Nanobody mutations at a mixed polar and nonpolar site on a DUF488 family protein

This site on a DUF488 family protein sets a loop with charged side chains and exposed backbone beside a helix with nonpolar patches. A binder has to cover both, and any polar group it shields from water needs a new partner. Here the binder is a nanobody. All the structures and binding outcomes below come from a computational prediction, not from measurement.

Target sequence: MPTTPAPAPDVRVRRVYEPPSPGDGTRVLVDRLWPRGLAKADAHIDVWPKALCPSTELRHWFHGPGQGDYEEFRRRYEAELAAPEAAEALDHLRTLAETGPLTLLTATRHPETSHTTVLREELTG

Starting nanobody: QLQLVESGGGLVQAGGSMRLSCAASRNIEDYLVGWHRQAPGKQRELVAKIGDGRADYADSVKGRFTISRDNTKNTVYLQMNSLKVEDTAVYYCAAILTETGALYWGQGTQVTVSS

A model of the two together, with the target as the first chain:
Amino acid sequence: MPTTPAPAPDVRVRRVYEPPSPGDGTRVLVDRLWPRGLAKADAHIDVWPKALCPSTELRHWFHGPGQGDYEEFRRRYEAELAAPEAAEALDHLRTLAETGPLTLLTATRHPETSHTTVLREELTG
Amino acid sequence: QLQLVESGGGLVQAGGSMRLSCAASRNIEDYLVGWHRQAPGKQRELVAKIGDGRADYADSVKGRFTISRDNTKNTVYLQMNSLKVEDTAVYYCAAILTETGALYWGQGTQVTVSS
């Protein structure tokens, strides 16, 4: 008899400045720097895995003179995520996502073209 | 590594109360701690979590269950009131290291609510 497949992980992306929602589950900050103007008591951050945040060098390259394109950013960021410490943190988040919703939080204005899109793909694929 | 040991489970009649305890092998200040449960034939679900003094609850237990922590005793508690048959499950203590997302589980304690 066929078994019911496990449900797909519920991984969401929200801006960290949006109010916490009851359905957010585990709230994970994926920016390297603490969000400007946000008190820790108001953020309701559960996990802040800096190993998963893009390196300072990668961010400077992407936003610097000559402005890198997003496809090259993805490629370099995926390489950073393959490092042992980052891969381990990804596995931790995959395990957390099996236990309930997981919400990736960023101060980035356009999460759709950011590191959070890459992370969500890694966690749901 | 962090070890978690649950206690306090057992048999209780519907409408009754029960308190679960979870003893941690070390200081839990840097952890998000919580309780999950798994009923027969169901997926494990979050019941309650508590981090830096803020507690969050599943809708099914709001107003009936209270999570608390005592960092000086390395212990997490779940006070369960107005118990229903559908609360019957194995209850697991969980702790998540805030800096990495590393998840640790206890072995679970059975709670059985009879009508």
């Amino acid at each position: 008899m066929p078994t019911t497949p496990a449900p797909a992980p519920d991984v969401r992306v929200r801006r960290v400045y949006e109010p916490p929602s009851p359905g957010d589950g585990t709230r994970v900050l994926v920016d390297r720097l603490w969000p400007r103007g946000l008190a820790k008591a108001d953020a309701h951050i559960d996990v802040w895995p800096k190993a998963l945040c893009p390196s300072t060098e990668l961010r400077h390259w992407f936003h610097g003179p000559g402005q890198g394109d997003y496809e090259e950013f993805r490629r370099r960021y995926e390489a950073e995520l393959a490092a042992p410490e980052a891969a381990e943190a990804l596995d931790h988040l995959r395990t957390l996502a099996e236990t309930g919703p997981l919400t990736l939080l960023t101060a980035t204005r356009h999460p759709e073209t950011s590191h959070t899109t890459v992370l969500r793909e890694e966690l749901t694929g | 590594q962090l070890q978690l040991v649950e206690s306090g489970g057992g048999l209780v009649q519907a409408g009754g109360s029960m308190r679960l305890s979870c003893a941690a092998s070390r200081n839990i200040e840097d952890y998000l701690v919580g309780w999950h449960r798994q009923a027969p034939g169901k997926q494990r679900e979050l019941v309650a979590k508590i981090g830096d003094g803020r507690a969050d609850y599943a809708d099914s237990v709001k107003g009936r269950f209270t999570i608390s922590r005592d960092n000086t005793k390395n212990t997490v508690y779940l006070q369960m009131n107005s118990l229903k048959v559908e609360d019957t499950a194995v209850y697991y203590c969980a702790a998540i290291l805030t800096e990495t997302g590393a998840l640790y589980w206890g072995q679970g304690t059975q709670v059985t609510v009879s009508s």

Residues are numbered sequentially along each chain, not by an antibody scheme, and CDR1, CDR2 and CDR3 are the nanobody's binding loops. Each variant is made from and compared with the reference, the best design so far, which is initially the starting nanobody.

1. Lys49 in CDR2 forms a salt bridge with target Asp46 and a hydrogen bond to the backbone of target Gly25. What does Lys49Leu do? Prediction: The variant scores far below the reference and is dropped. Leucine makes no lasting target contact. Binder Arg54 picks up a salt bridge to Asp46, among other new contacts, but these apparently cannot replace the lysine's well-placed positive charge.

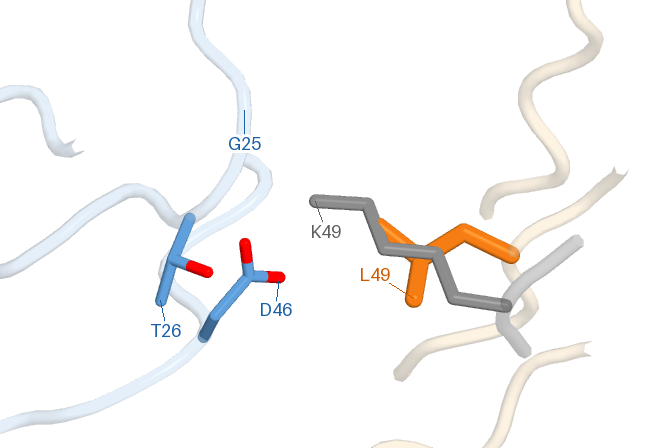
Lys49Leu is shown near target Gly25, Thr26 and Asp46, with the old side chain gray, the new one orange and target residues blue. Throughout, dashed lines are the polar contacts of just the one model drawn; the text counts only contacts that most of the models share.

2. Leu32 in CDR1 rests against target Asp46. How does the shorter side chain of Leu32Val fare? Prediction: Predicted affinity is much higher, and this variant becomes the reference. Valine still touches Asp46, and binder Asp56 gains a hydrogen bond to target His44. The smaller residue may let neighboring CDR2 settle better against the target loop.

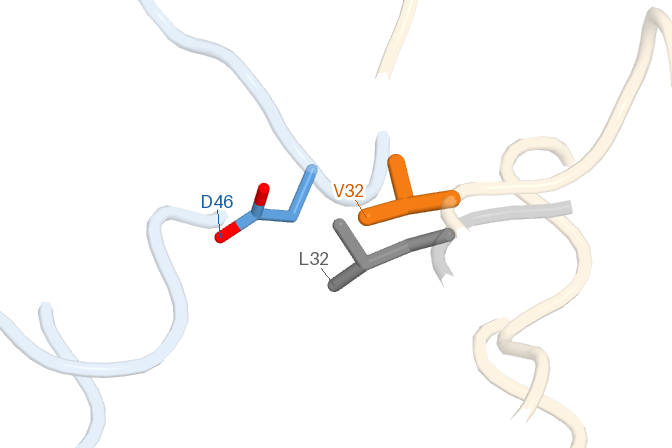
Leu32Val is shown beside target Asp46.

3. Thr98 in CDR3 makes a backbone-to-backbone hydrogen bond with target Trp48. What follows from Thr98Met? Prediction: The mutation is predicted to be harmless but no help, so the reference stays. Methionine keeps the same bond, which probably explains the tie, since that bond uses no side-chain atoms.

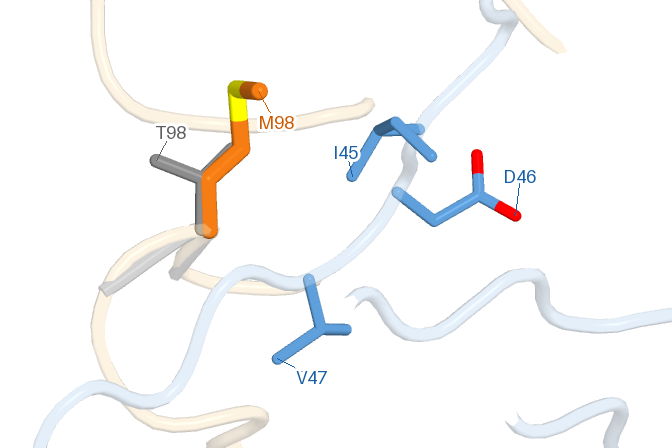
Thr98Met appears with target Ile45, Asp46 and Val47.

4. In the reference, CDR2's Arg54 lies against target His44, hydrogen bonds to the backbone of His44 and Ile45, and forms a salt bridge with target Asp46. What is the effect of Arg54Tyr? Prediction: It is predicted to improve binding and is carried forward, making Leu32Val+Arg54Tyr the reference. Tyrosine keeps the His44 packing and the Ile45 backbone bond, and meets Asp46 through a hydrogen bond. A rigid ring may suit this loop better than a flexible, charged chain.

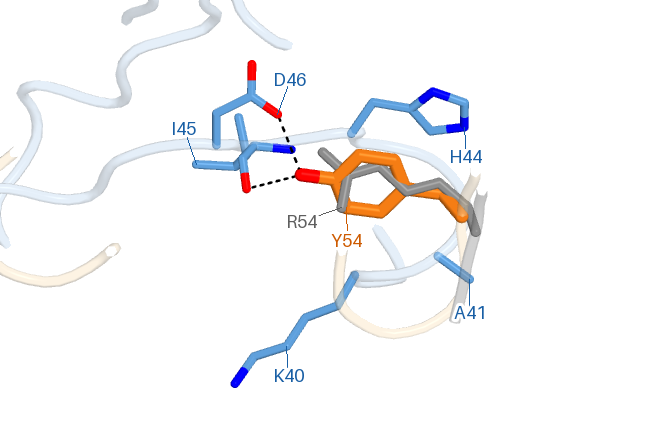
Arg54Tyr is drawn among target Lys40, Ala41, His44, Ile45 and Asp46.

5. Glu99 in CDR3 only grazes target Trp48, Pro49 and Lys50. Does removing its charge with Glu99Ser matter? Prediction: Predicted affinity is essentially unchanged, and Glu99 stays. Serine brushes the same residues just as lightly, suggesting that the glutamate gains little from the target's nearby lysine.

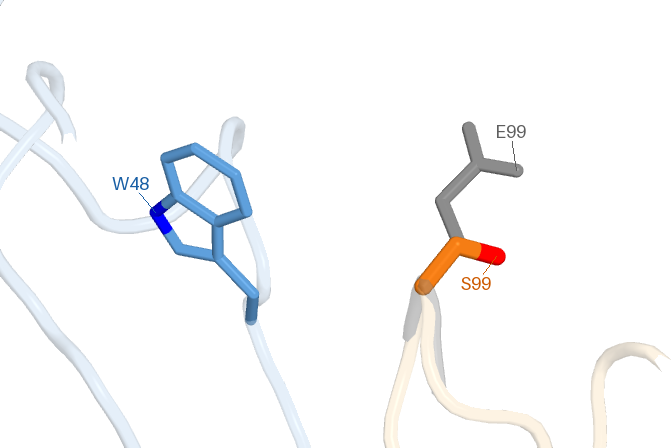
Glu99Ser is shown next to target Trp48.

6. Ala102 in CDR3 sits against His92 on the target helix. What happens with the much larger, charged side chain of Ala102Arg? Prediction: The variant scores level with the reference and is not kept. Arginine also leans on His92 but finds no new partner, so its extra length may simply extend into water.

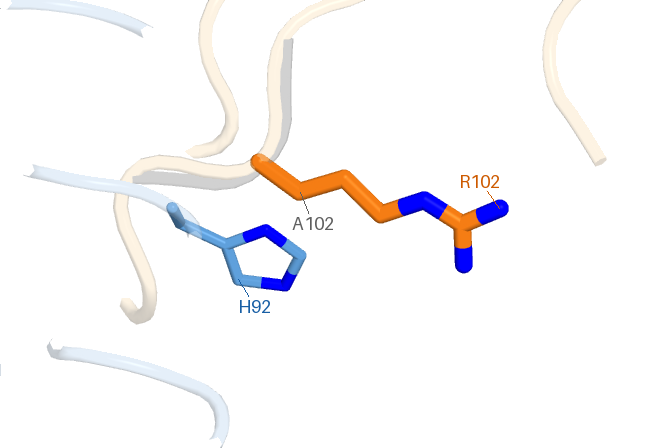
Ala102Arg appears beside target His92.

7. Asp56 in CDR2 touches and hydrogen bonds to target His44, while lying near the like charge of target Asp46. How does the neutral amide of Asp56Asn compare? Prediction: The calculation has no clear preference, so Asp56 remains. Asparagine keeps the hydrogen bond and removes the charge conflict, but loses the packing against His44. These effects may cancel, or each may be small.

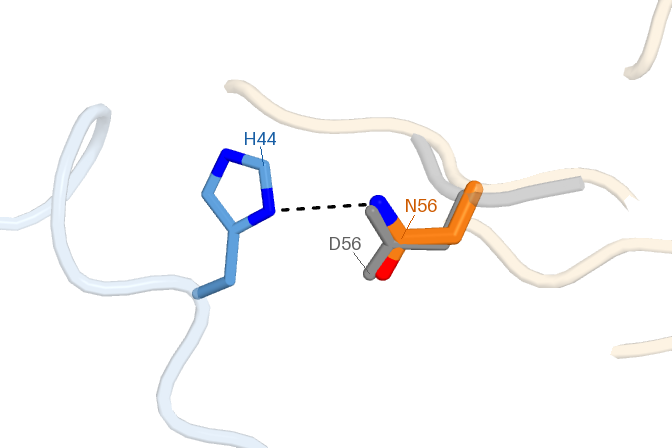
Asp56Asn is drawn with target His44.

8. Binder Lys49 lies against target Asp46, pairs with its charge and hydrogen bonds to the backbone of target Gly25. What does Lys49Tyr, with its ring and hydroxyl, bring? Prediction: Predicted affinity is much lower, and the lysine stays. Tyrosine hardly engages Gly25 or Asp46, and binder Asp56 loses its packing against target His44. As with leucine, the likely cost is the loss of an ammonium group that serves both a carboxylate and a backbone carbonyl.

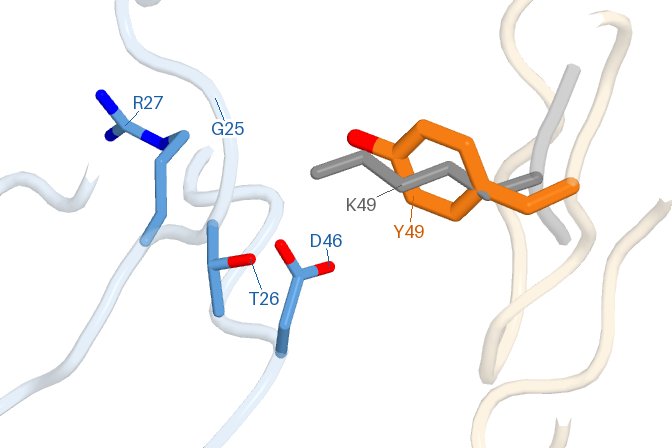
Lys49Tyr is shown with target Gly25, Thr26, Arg27 and Asp46.

9. Thr100 in CDR3 makes only glancing contact with target Val47, Pro49, Ala89 and His92. What comes of the longer reach of Thr100Arg? Prediction: The mutation is predicted to be neutral and is not carried forward. Arginine does form a salt bridge with target Glu88. If that pair is exposed to water, its attraction may only just repay the cost of holding a flexible side chain still.

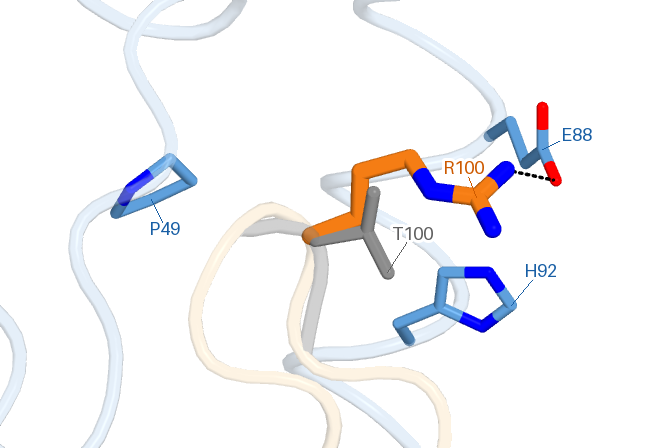
Thr100Arg appears with target Pro49, Glu88 and His92.

10. Binder Asp56 packs against and hydrogen bonds to target His44, close to target Asp46. What if Asp56Ser shortens it? Prediction: Modelled binding is about the same, and the reference is unchanged. Serine holds no consistent contact with the target. Taken with the asparagine variant, this suggests that position 56 contributes little overall.

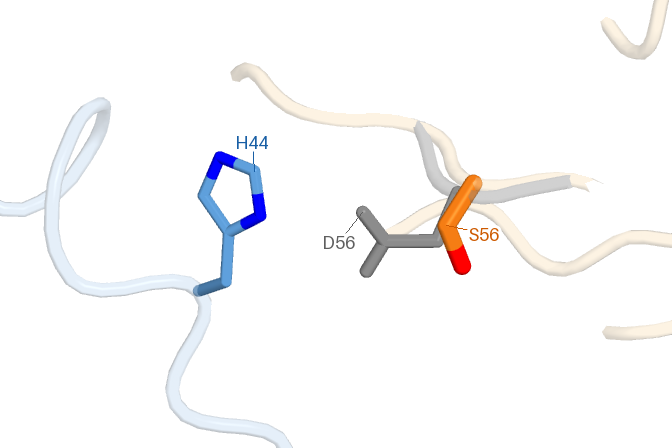
Asp56Ser is shown near target His44.

11. Binder Thr98 meets target Trp48 backbone to backbone. Does the side-chain amide of Thr98Asn make a difference? Prediction: The variant scores neither clearly above nor below the reference, which keeps threonine. Asparagine preserves the Trp48 bond and adds a hydrogen bond to the backbone of target Asp46. The new bond may merely replace one made with water.

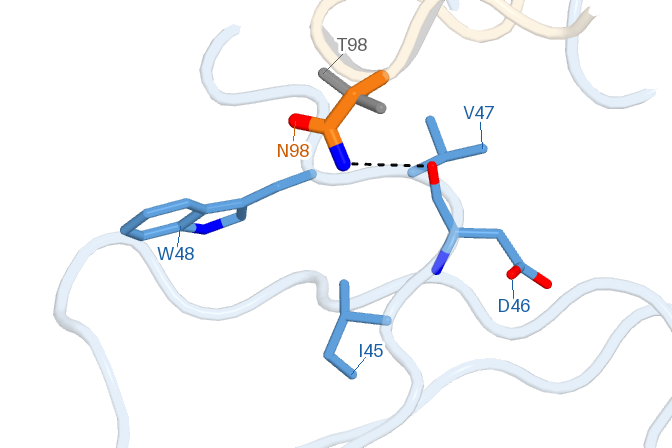
Thr98Asn is drawn alongside target Ile45, Asp46, Val47 and Trp48.

12. Val32 in CDR1 contacts target Asp46. How does the aromatic side chain of Val32Tyr fare? Prediction: It is predicted to impair binding, so valine is retained. Tyrosine lies against target Thr26 and Asp46 and hydrogen bonds to Thr26, so the loss comes despite added contacts. Since leucine also scores below valine, bulk here probably disturbs the fit around Asp46.

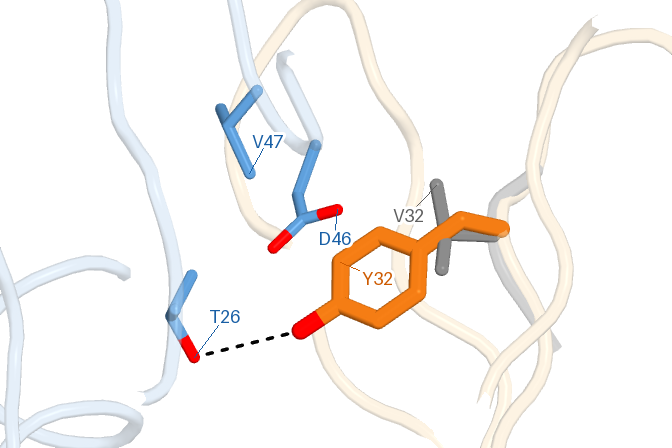
Val32Tyr appears with target Thr26, Asp46 and Val47.

13. Gly53 in CDR2 scarcely reaches target Ala41. What does adding a side chain through Gly53Asp do? Prediction: Computed affinity hardly moves, and glycine stays. Aspartate now rests against Ala41, but contact between a charged side chain and a small nonpolar one probably offers little.

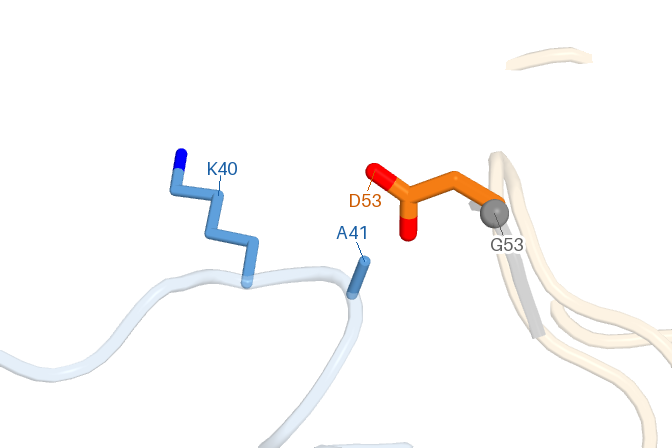
Gly53Asp is shown beside target Lys40 and Ala41.

14. Binder Tyr54 lies against target His44 and hydrogen bonds to the target's Ile45 backbone and Asp46. What happens when Tyr54Phe removes the hydroxyl? Prediction: The mutation is predicted to be harmless, though without a gain it is not adopted. Phenylalanine loses those hydrogen bonds and packs against His44 and Ile45. This points to the ring, more than the hydroxyl, as the source of tyrosine's advantage over arginine.

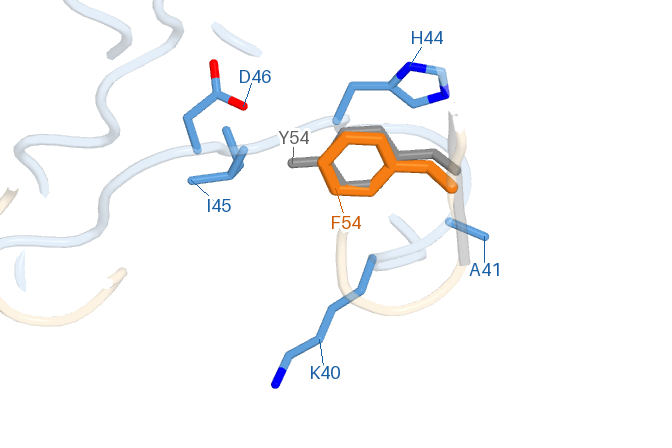
Tyr54Phe is drawn among target Lys40, Ala41, His44, Ile45 and Asp46.

15. Leu103 in CDR3 makes a nonpolar contact with Leu96 on the target helix. How does the polar replacement Leu103Gln compare? Prediction: The two designs score about equally, and the reference stands. Glutamine still lies against target Leu96, perhaps using its methylene groups, so this contact does not seem to require a fully hydrophobic residue.

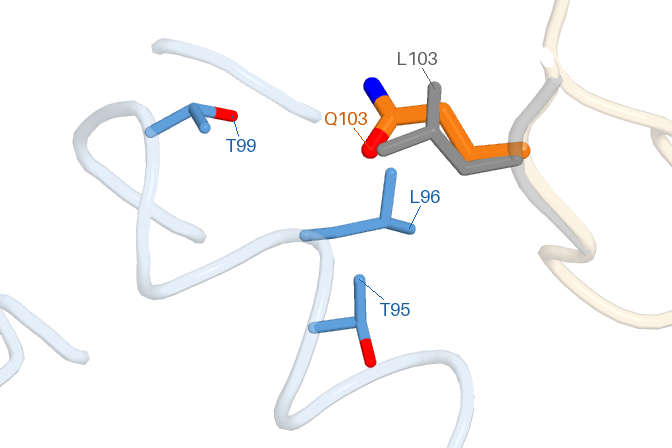
Leu103Gln appears with target Thr95, Leu96 and Thr99.

16. Binder Glu99 skims target Trp48, Pro49 and Lys50. What results from making it hydrophobic with Glu99Leu? Prediction: The calculation neither favors nor disfavors the mutation, and it is left out. Leucine only brushes Trp48 and Pro49. With acidic, small polar and nonpolar residues all scoring alike, this position probably lies at the fringe of the interface.

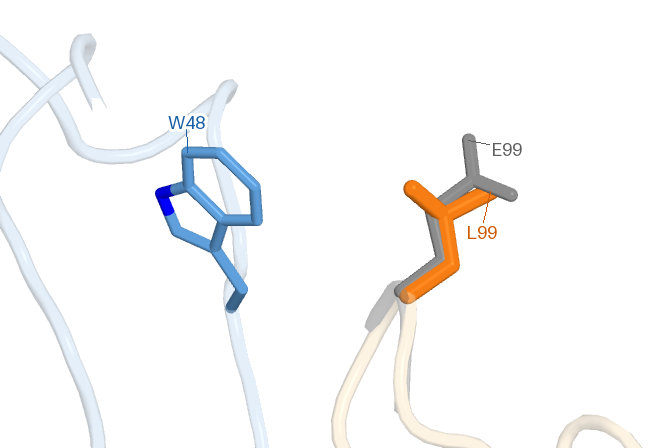
Glu99Leu is shown next to target Trp48.

17. The binder's Ile96, in CDR3, presses against the target's Leu96. What is the effect of trimming a carbon with Ile96Val? Prediction: Predicted affinity stays about where it is, and isoleucine is kept. Valine maintains the contact with target Leu96, so the extra carbon appears dispensable.

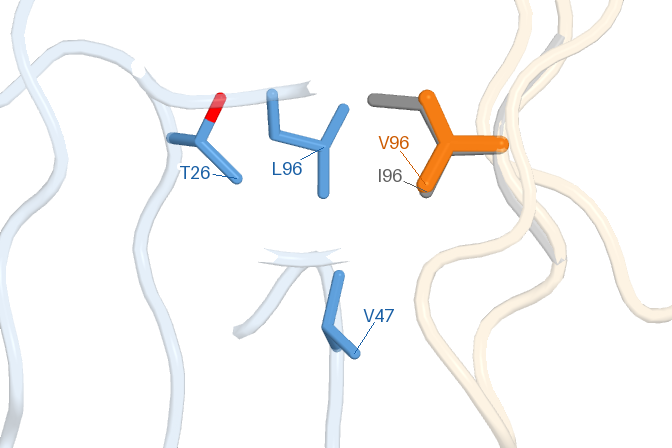
Ile96Val is drawn with target Thr26, Val47 and Leu96.

The best design overall is Leu32Val+Arg54Tyr. Its predicted affinity is much higher than that of the starting nanobody, and its interface is modelled with confidence.

Final nanobody: QLQLVESGGGLVQAGGSMRLSCAASRNIEDYVVGWHRQAPGKQRELVAKIGDGYADYADSVKGRFTISRDNTKNTVYLQMNSLKVEDTAVYYCAAILTETGALYWGQGTQVTVSS

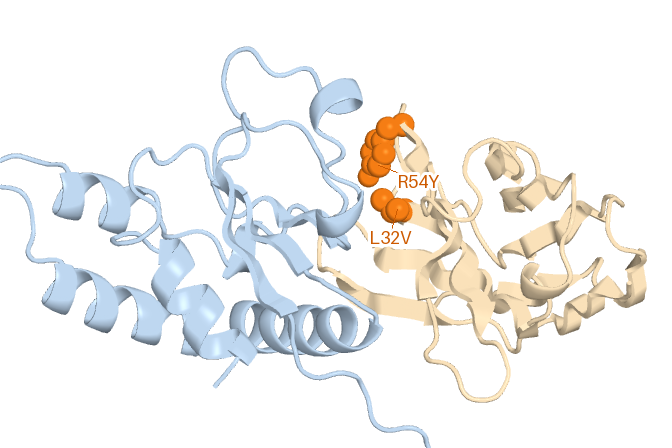
The final complex is shown with the target pale blue, the binder pale orange and the side chains from Leu32Val+Arg54Tyr as orange spheres.

What does this target want from a binder? The predictions favor a close chemical fit around target Asp46 and its loop, carried by binder positions 49, 32 and 54. At 49 they favor lysine, which pairs with Asp46 and reaches the backbone of target Gly25. At 32 they favor compact valine over larger residues. At 54 they favor an aromatic ring against target His44, with tyrosine and phenylalanine serving about equally well.

CDR3 completes the modelled interface with a backbone hydrogen bond from position 98 to target Trp48, and with positions 96, 102 and 103 lying against the target helix at His92 and Leu96. These contacts survive every replacement tried there, so the side chains seem to have some latitude, although that does not show that the contacts themselves are expendable. Binder positions 53, 56, 99 and 100 are also tolerant of the mutations tried.

The predictions disfavor replacing binder Lys49 with an uncharged residue such as leucine or tyrosine, and placing a bulky side chain at position 32. They also give no reason to add contacts for their own sake: a new salt bridge from position 100 or a new hydrogen bond from position 98 leaves predicted affinity about the same.